Tuning a nanobody against UPF0125 protein DCE12_05220

The surface this nanobody covered on its target, UPF0125 protein DCE12_05220 from Pseudomonadota, consisted of a strand, a neighbouring helical stretch and nearby loops, with glutamates scattered among hydrophobic side chains. All structures and binding effects here came from computer prediction, and none from laboratory measurement.

The target sequence was: MAQRRCTENASLLNVTVVYALPQELFQEALELCPGSRVRDALAQSGVLEAFPEIDVESVPLGIFSRRVELDTPLTEGDRVEIYRPLKLSPTDARRLRAERRRVSRPKA

The starting nanobody was: QVQLVESGGGLVQAGGSLRLSCAASGSIANARMMGWYRQAPGKQRELVAAIFSSGFIRYADSVKGRFTLSRDNAKNTVYLQMNSLKPEDTAVYYCNVRDSDEYWGQGTQVTVSS

In silico complex, binder last:
Amino acid sequence: MAQRRCTENASLLNVTVVYALPQELFQEALELCPGSRVRDALAQSGVLEAFPEIDVESVPLGIFSRRVELDTPLTEGDRVEIYRPLKLSPTDARRLRAERRRVSRPKA
Amino acid sequence: QVQLVESGGGLVQAGGSLRLSCAASGSIANARMMGWYRQAPGKQRELVAAIFSSGFIRYADSVKGRFTLSRDNAKNTVYLQMNSLKPEDTAVYYCNVRDSDEYWGQGTQVTVSS
């Protein structure tokens, strides 16, 4: 009972995946099925193949300055940002943990 | 459907060169990624070089400075120039094209003898 809408001609999501490097920028535009998640954008962009050093399970991710997770649903025009995973400052580590706590908590 | 045919593999001495070609049987004008992977016996398939629709080109660290990826849009063909070959470059090399679907060639063997 999978709800797949990729066979329809309408309603594809236009999404961008961005990974900023010191000397260059990986930036790829994609058309994804409705219901796609951040993990689908990462997988389809080829960024994980291009940069195998990215640990997809732990790398910090964002959309329009908002921290997101792999299961975050995508919407039209989303720009998925991969932050470099080298070394987190104590401030950045606190911020990421707080954002993950908010995302992972059920809202009543 | 797109078929990919690799050619140019073979046996070469260490320090030598080979040029791989990947010809597509149909249009790949909308490809998001085109490039080469390789797989040695008992190892996982790994990216060697890829060009993305933006024009970004990525090389595996192990081949940077020795391998050059290029394409000829008129012929729907992507090339991998492999210089300064080493025994550890021995593998089956696969052409890969990705758009809304993913296509693989059947592979071409490259063997580098010491």
């Amino acid at each position: 009972m999978a709800q797949r809408r990729c066979t329809e001609n309408a309603s594809l999501l236009n999404v961008t995946v961005v990974y900023a490097l010191p000397q260059e920028l990986f930036q790829e535009a994609l058309e994804l099925c409705p219901g796609s998640r951040v993990r689908d954008a990462l997988a389809q962009s080829g960024v994980l193949e291009a940069f195998p050093e990215i640990d997809v399970e732990s790398v910090p991710l964002g959309i329009f300055s908002r921290r997101v997770e792999l299961d975050t649903p995508l919407t039209e025009g989303d720009r998925v940002e991969i932050y470099r995973p080298l070394k987190l400052s104590p401030t950045d580590a606190r911020r990421l943990r707080a954002e993950r706590r908010r995302v992972s908590r059920p809202k009543a | 459907q797109v078929q990919l045919v690799e050619s140019g593999g073979g046996l070469v001495q260490a320090g030598g060169s080979l040029r791989l070609s990947c010809a597509a049987s149909g249009s790949i004008a909308n490809a998001r990624m085109m490039g080469w992977y390789r797989q040695a016996p008992g190892k996982q398939r790994e990216l060697v070089a890829a060009i993305f629709s933006s024009g970004f080109i990525r090389y595996a660290d192990s081949v940077k400075g020795r391998f050059t990826l290029s394409r000829d849009n008129a012929k729907n063909t992507v090339y991998l120039q492999m210089n300064s070959l080493k025994p550890e470059d021995t593998a089956v090399y696969y052409c890969n094209v990705r758009d809304s679907d993913e296509y693989w060639g059947q592979g071409t063997q490259v063997t580098v003898s010491s």

Residues were numbered sequentially along each chain, without an antibody numbering scheme. Each mutant was built on the best design so far.

The first mutant was R32->K + S54->D. Binder R32, in CDR1, lay against target L30 and hydrogen-bonded to the E31 backbone, while S54, in CDR2, bonded to target E28. With these changes installed, the model predicted a far inferior binder and found no reliable placement. Aspartate beside a glutamate may have caused repulsion.

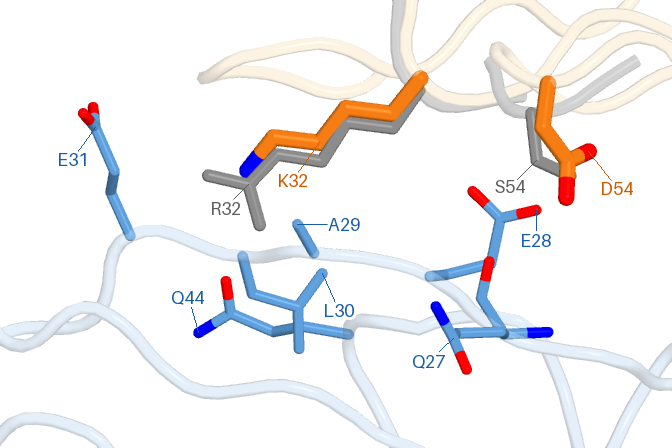
R32->K + S54->D, with old side chains gray, new ones orange, and target residues, including E28 and L30, blue. Dashes in these pictures mark polar contacts in a single prediction; a bond that most other predictions lack is treated as absent in the text.

Next came S54->Y + R58->G. Binder S54 bonded to target E28; R58, also in CDR2, touched target A50 and F51, bonded to the A50 backbone and formed a salt bridge with E53. Predicted affinity was far lower, and the pose was uncertain. Crowding at 54 or the missing side chain at 58 could have been responsible.

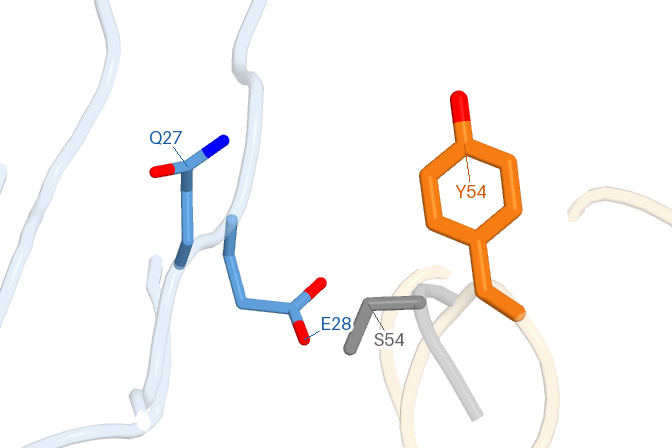
S54->Y, overlaid on the earlier pose, near target Q27 and E28.

In R32->P + F56->Y, the binder exchanged its arginine against target L30 and a CDR2 ring resting among target L21, E24, F26 and F51. Computed affinity came out behind the starting design, with no dependable pose. Proline may have constrained CDR1, or the added hydroxyl may have fitted poorly.

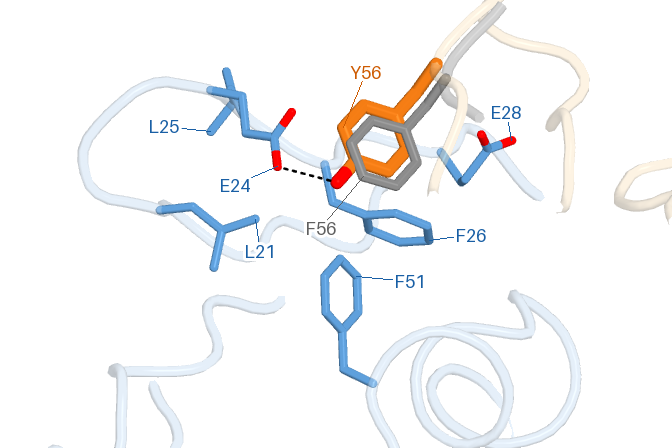
F56->Y beside target L21, E24, F26 and F51.

M33->R + R58->M replaced a CDR1 methionine that grazed target G46 and E49, and the arginine reaching target A50, F51 and E53. The modelled interaction weakened greatly. Without a trustworthy pose, contacts could not explain why.

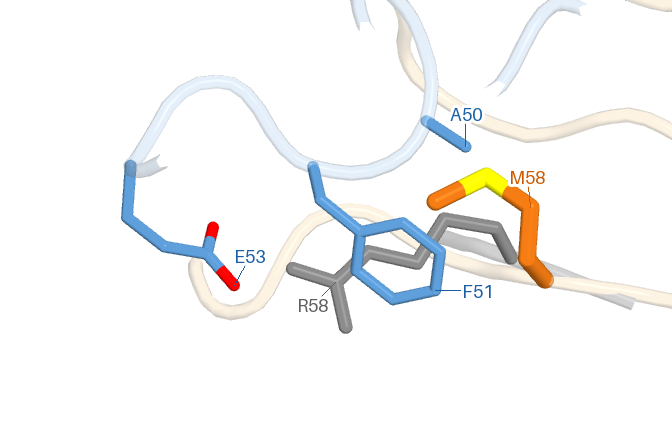
R58->M beside target A50, F51 and E53.

R32->N + R58->Y changed the arginines facing target L30 and A50, respectively. Predicted binding was far worse, and the placement was unresolved. Losing positive charge near an acidic surface may have contributed, though neither change was tested alone.

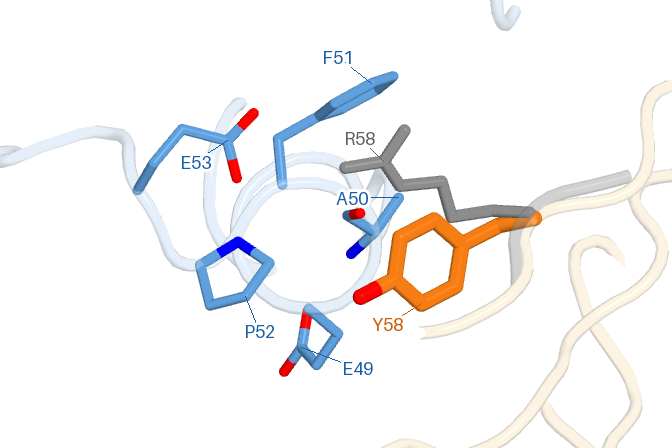
R58->Y, overlaid on the earlier pose, near target A50, F51 and E53.

R32->N + D101->G altered the arginine on target L30 and a CDR3 aspartate with no lasting contact. The model predicted a superior binder, and this became the best design so far. Binder N32 stayed against L30 and hydrogen-bonded to target E28, Q44 and the A29 backbone, while G101 brushed target Q3. Binder S53 gained a backbone bond to target E28, and R58 now paired with target E24 instead of E53. The short amide, the removal of an acid, or both may have helped.

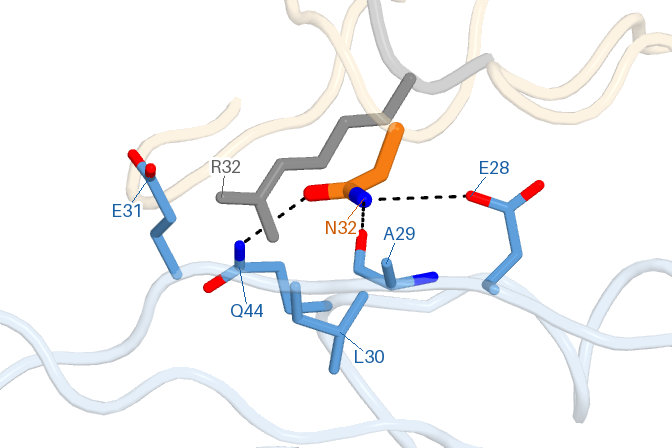
R32->N among target E28, A29, L30 and Q44.

On that background came R58->H + D99->T. Binder R58 contacted target E24, A50 and F51, while D99, in CDR3, grazed target Q44. Expected affinity was lower. H58 kept only its contacts with A50, and the T99 backbone bonded to Q44. Binder N32 also lost its bonds to target E28 and A29, so no single cause stood out.

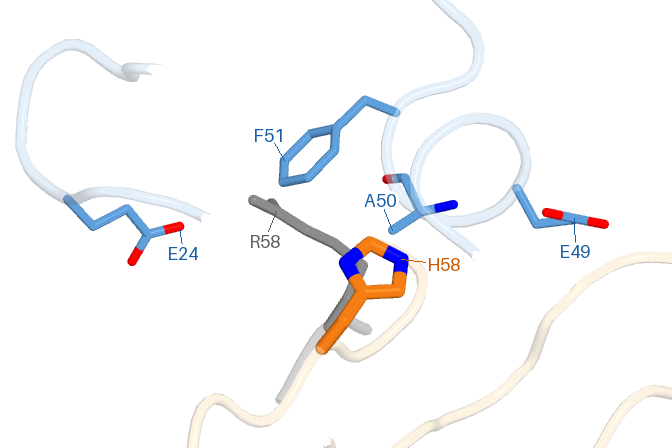
R58->H beside target E24, A50 and F51.

N32->P + E102->S replaced the amide bonded to target E28, A29 and Q44, and a CDR3 glutamate that skimmed target Q3. Computed affinity fell behind the best design so far. Neither new residue held a steady contact. Disengagement at 32, including from target L30, seemed the likelier cost.

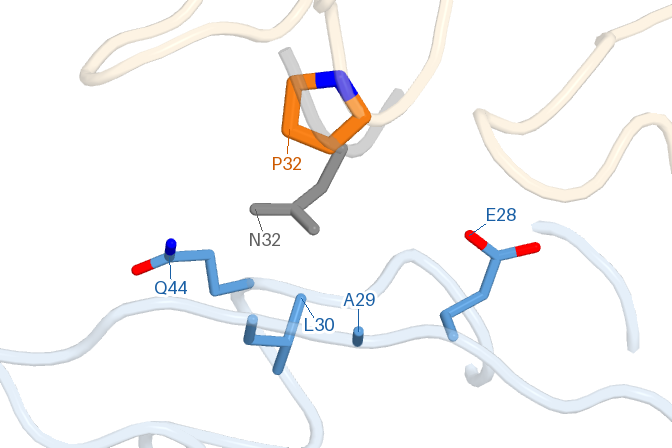
N32->P near target E28, A29, L30 and Q44.

S100->H + E102->M involved peripheral CDR3 residues: S100 brushed target Q3, R4, R5 and Q44, and E102 only Q3. The predicted interaction persisted about unaltered, and the changes were not kept. H100 grazed target E31 and Q44, and M102 made no stable contact. Binder N32 lost its hydrogen bonds while R58 regained target E53, suggesting those bonds were dispensable or compensated.

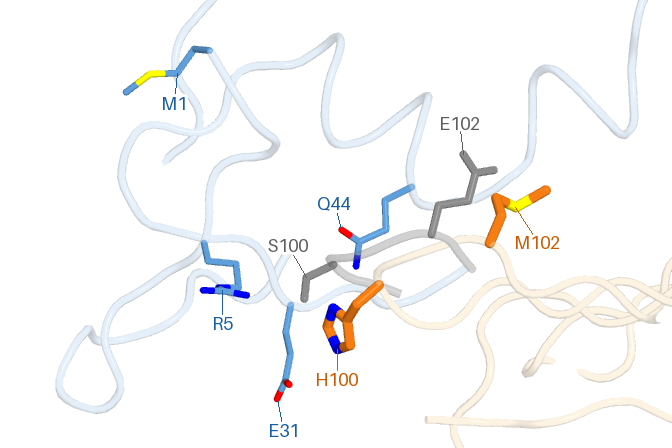
S100->H + E102->M near target R5, E31 and Q44.

N32->H + R58->E changed the asparagine beside target L30 and Q44 and the arginine paired with target E24. Modelled binding was far worse, with no credible pose. A glutamate facing this acidic region was plausibly repelled, although the histidine could also have contributed.

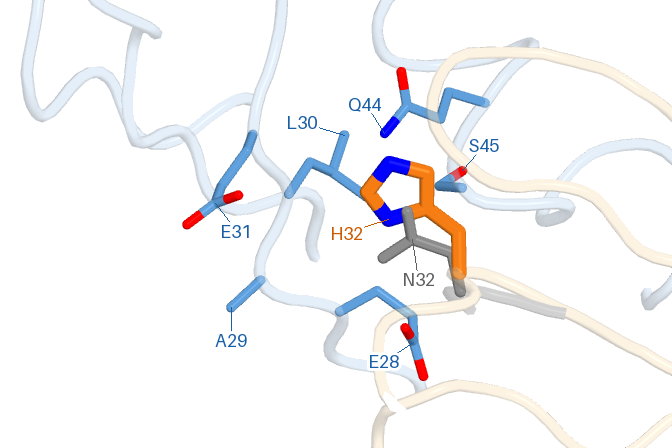
N32->H, overlaid on the earlier pose, near target E28, L30 and Q44.

N32->K + E102->S again replaced the asparagine on the target strand and the glutamate near target Q3. The prediction was an inferior binder. K32 only grazed target Q44, S102 held no contact, and binder S53 lost its backbone bond to target E28. Lysine apparently could not settle where asparagine had.

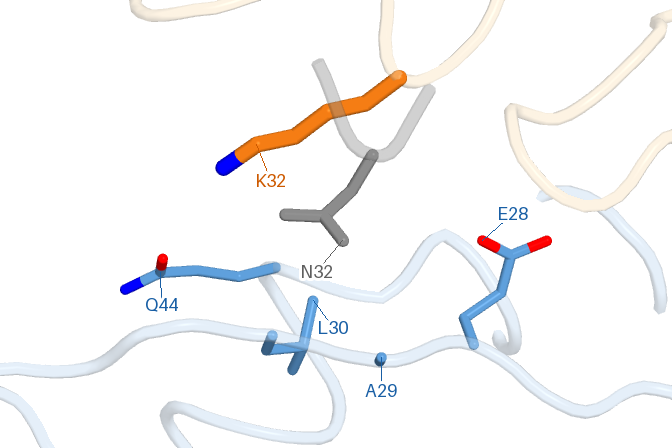
N32->K near target E28, A29, L30 and Q44.

F56->Q + D99->K exchanged the ring against target E24, F26 and F51 and the aspartate near target Q44. Predicted affinity was essentially unchanged, and the best design so far stood. Q56 bonded to E24, and K99 just reached Q44. Binder S54 lost its bonds to target E28, perhaps offset by new ones from binder Y37 to target E49 and binder G101 to target Q44.

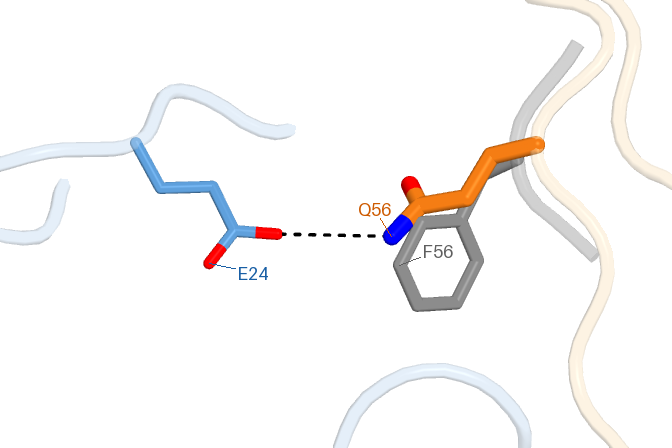
F56->Q beside target E24, with the old binder overlaid on the new pose.

N32->K + S54->K replaced residues that both hydrogen-bonded to target E28. Computed affinity came out far behind, and no reliable pose emerged. Complementary charge was apparently insufficient, perhaps because long side chains fitted badly here.

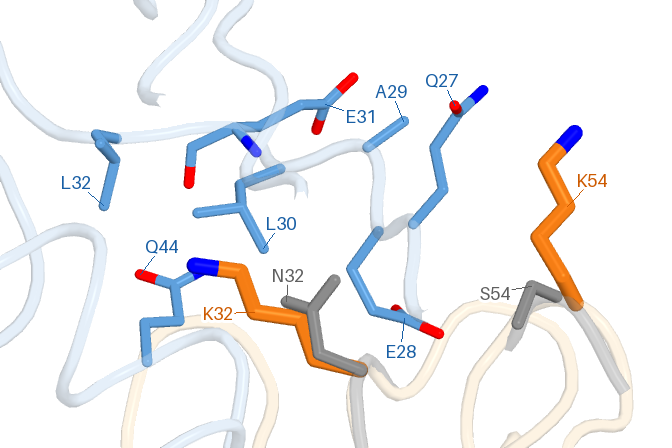
N32->K + S54->K, overlaid on the earlier pose, near target E28, L30 and Q44.

F56->K + R58->H changed the ring on target E24, F26 and F51 and the arginine contacting target E24, A50 and F51. The predicted interaction strengthened greatly, making this the best design so far. K56 merely brushed target L25 and E28, while H58 rested on target A50 and bonded to the E49 backbone. Binder N32 traded its bonds to target E28 and A29 for one to the E31 backbone, and framework Y37 bonded to target E49. Since H58 had also appeared in a losing mutant, the gain probably depended on K56 or on the pair letting the interface resettle.

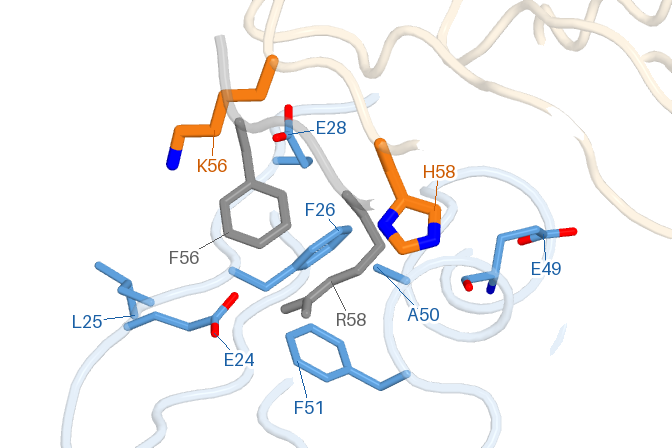
F56->K + R58->H near target L25, E28, E49 and A50.

From there came F52->Y + S100->V. Binder F52, in CDR2, nestled among target F26, E28, G46 and A50; S100 now touched target L32 and bonded to Q44 and the C33 backbone. Predicted binding was worse. Y52 kept only F26 and E28, while V100 kept Q44 but exchanged L32 and C33 for target L12. Adding a hydroxyl at 52 or removing one at 100 may have spoiled the fit.

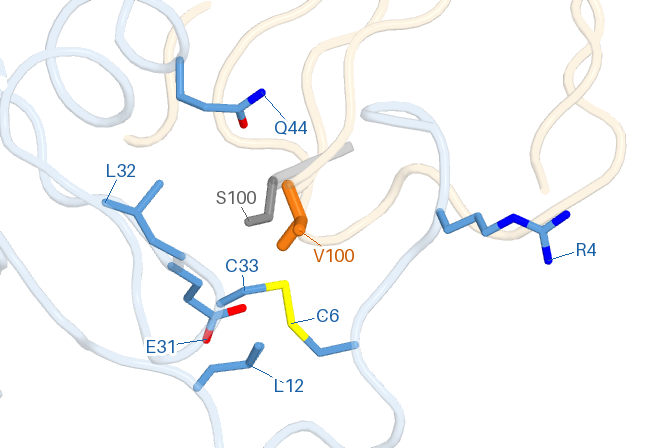
S100->V near target L12, L32, C33 and Q44.

F52->S + K56->R replaced that same ring and the lysine skimming target L25 and E28. The model predicted a far inferior binder. The pose shifted, with S52 bonding to target E28 and R56 grazing target A50. The ring spanning strand and helix had probably served as an anchor.

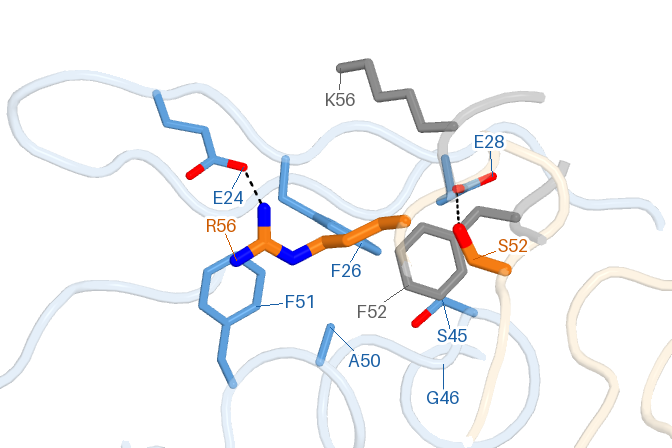
F52->S + K56->R near target F26, E28, G46 and A50.

R98->S + S100->Y altered CDR3. Binder R98 bonded to the target A43 backbone, lay against Q44 and formed a salt bridge with E49, while S100 contacted target L32, C33 and Q44. Expected affinity was far lower, with no settled pose. Lost charge pairing, added bulk, or both could have explained it.

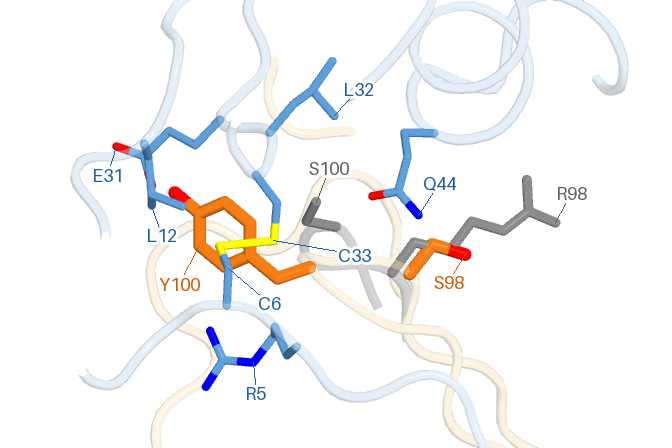
R98->S + S100->Y, overlaid on the earlier pose, near target L32, C33 and Q44.

The best design overall carried R32->N + F56->K + R58->H + D101->G and was predicted to bind far better than the start, with a confidently modelled interface.

Its sequence was: QVQLVESGGGLVQAGGSLRLSCAASGSIANANMMGWYRQAPGKQRELVAAIFSSGKIHYADSVKGRFTLSRDNAKNTVYLQMNSLKPEDTAVYYCNVRDSGEYWGQGTQVTVSS

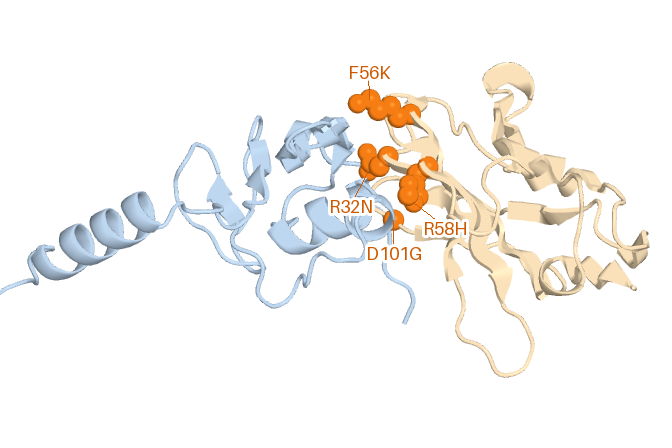
The final complex, with the target pale blue, the binder pale orange and side chains differing from the start as orange spheres.

What did this target want? Along its strand, the predictions favored a compact amide at binder position 32, phenylalanine at 52 reaching across to the helix, and serines at 53 and 54 bonding to target E28. Around target E49 and A50, they favored binder R98, supported by M33, Y37 and L47, and histidine at 58 when accompanied by lysine at 56. In CDR3, they favored small residues at 100 and 101, whose backbones met target Q44, with binder D99 pairing with target R5.

The predictions disfavored mutants carrying proline, lysine or histidine at binder position 32, bulky or charged residues at 54, glycine, methionine, tyrosine or glutamate at 58, or replacements for F52 and R98. Because the changes always came in pairs, each single-position preference remained an inference.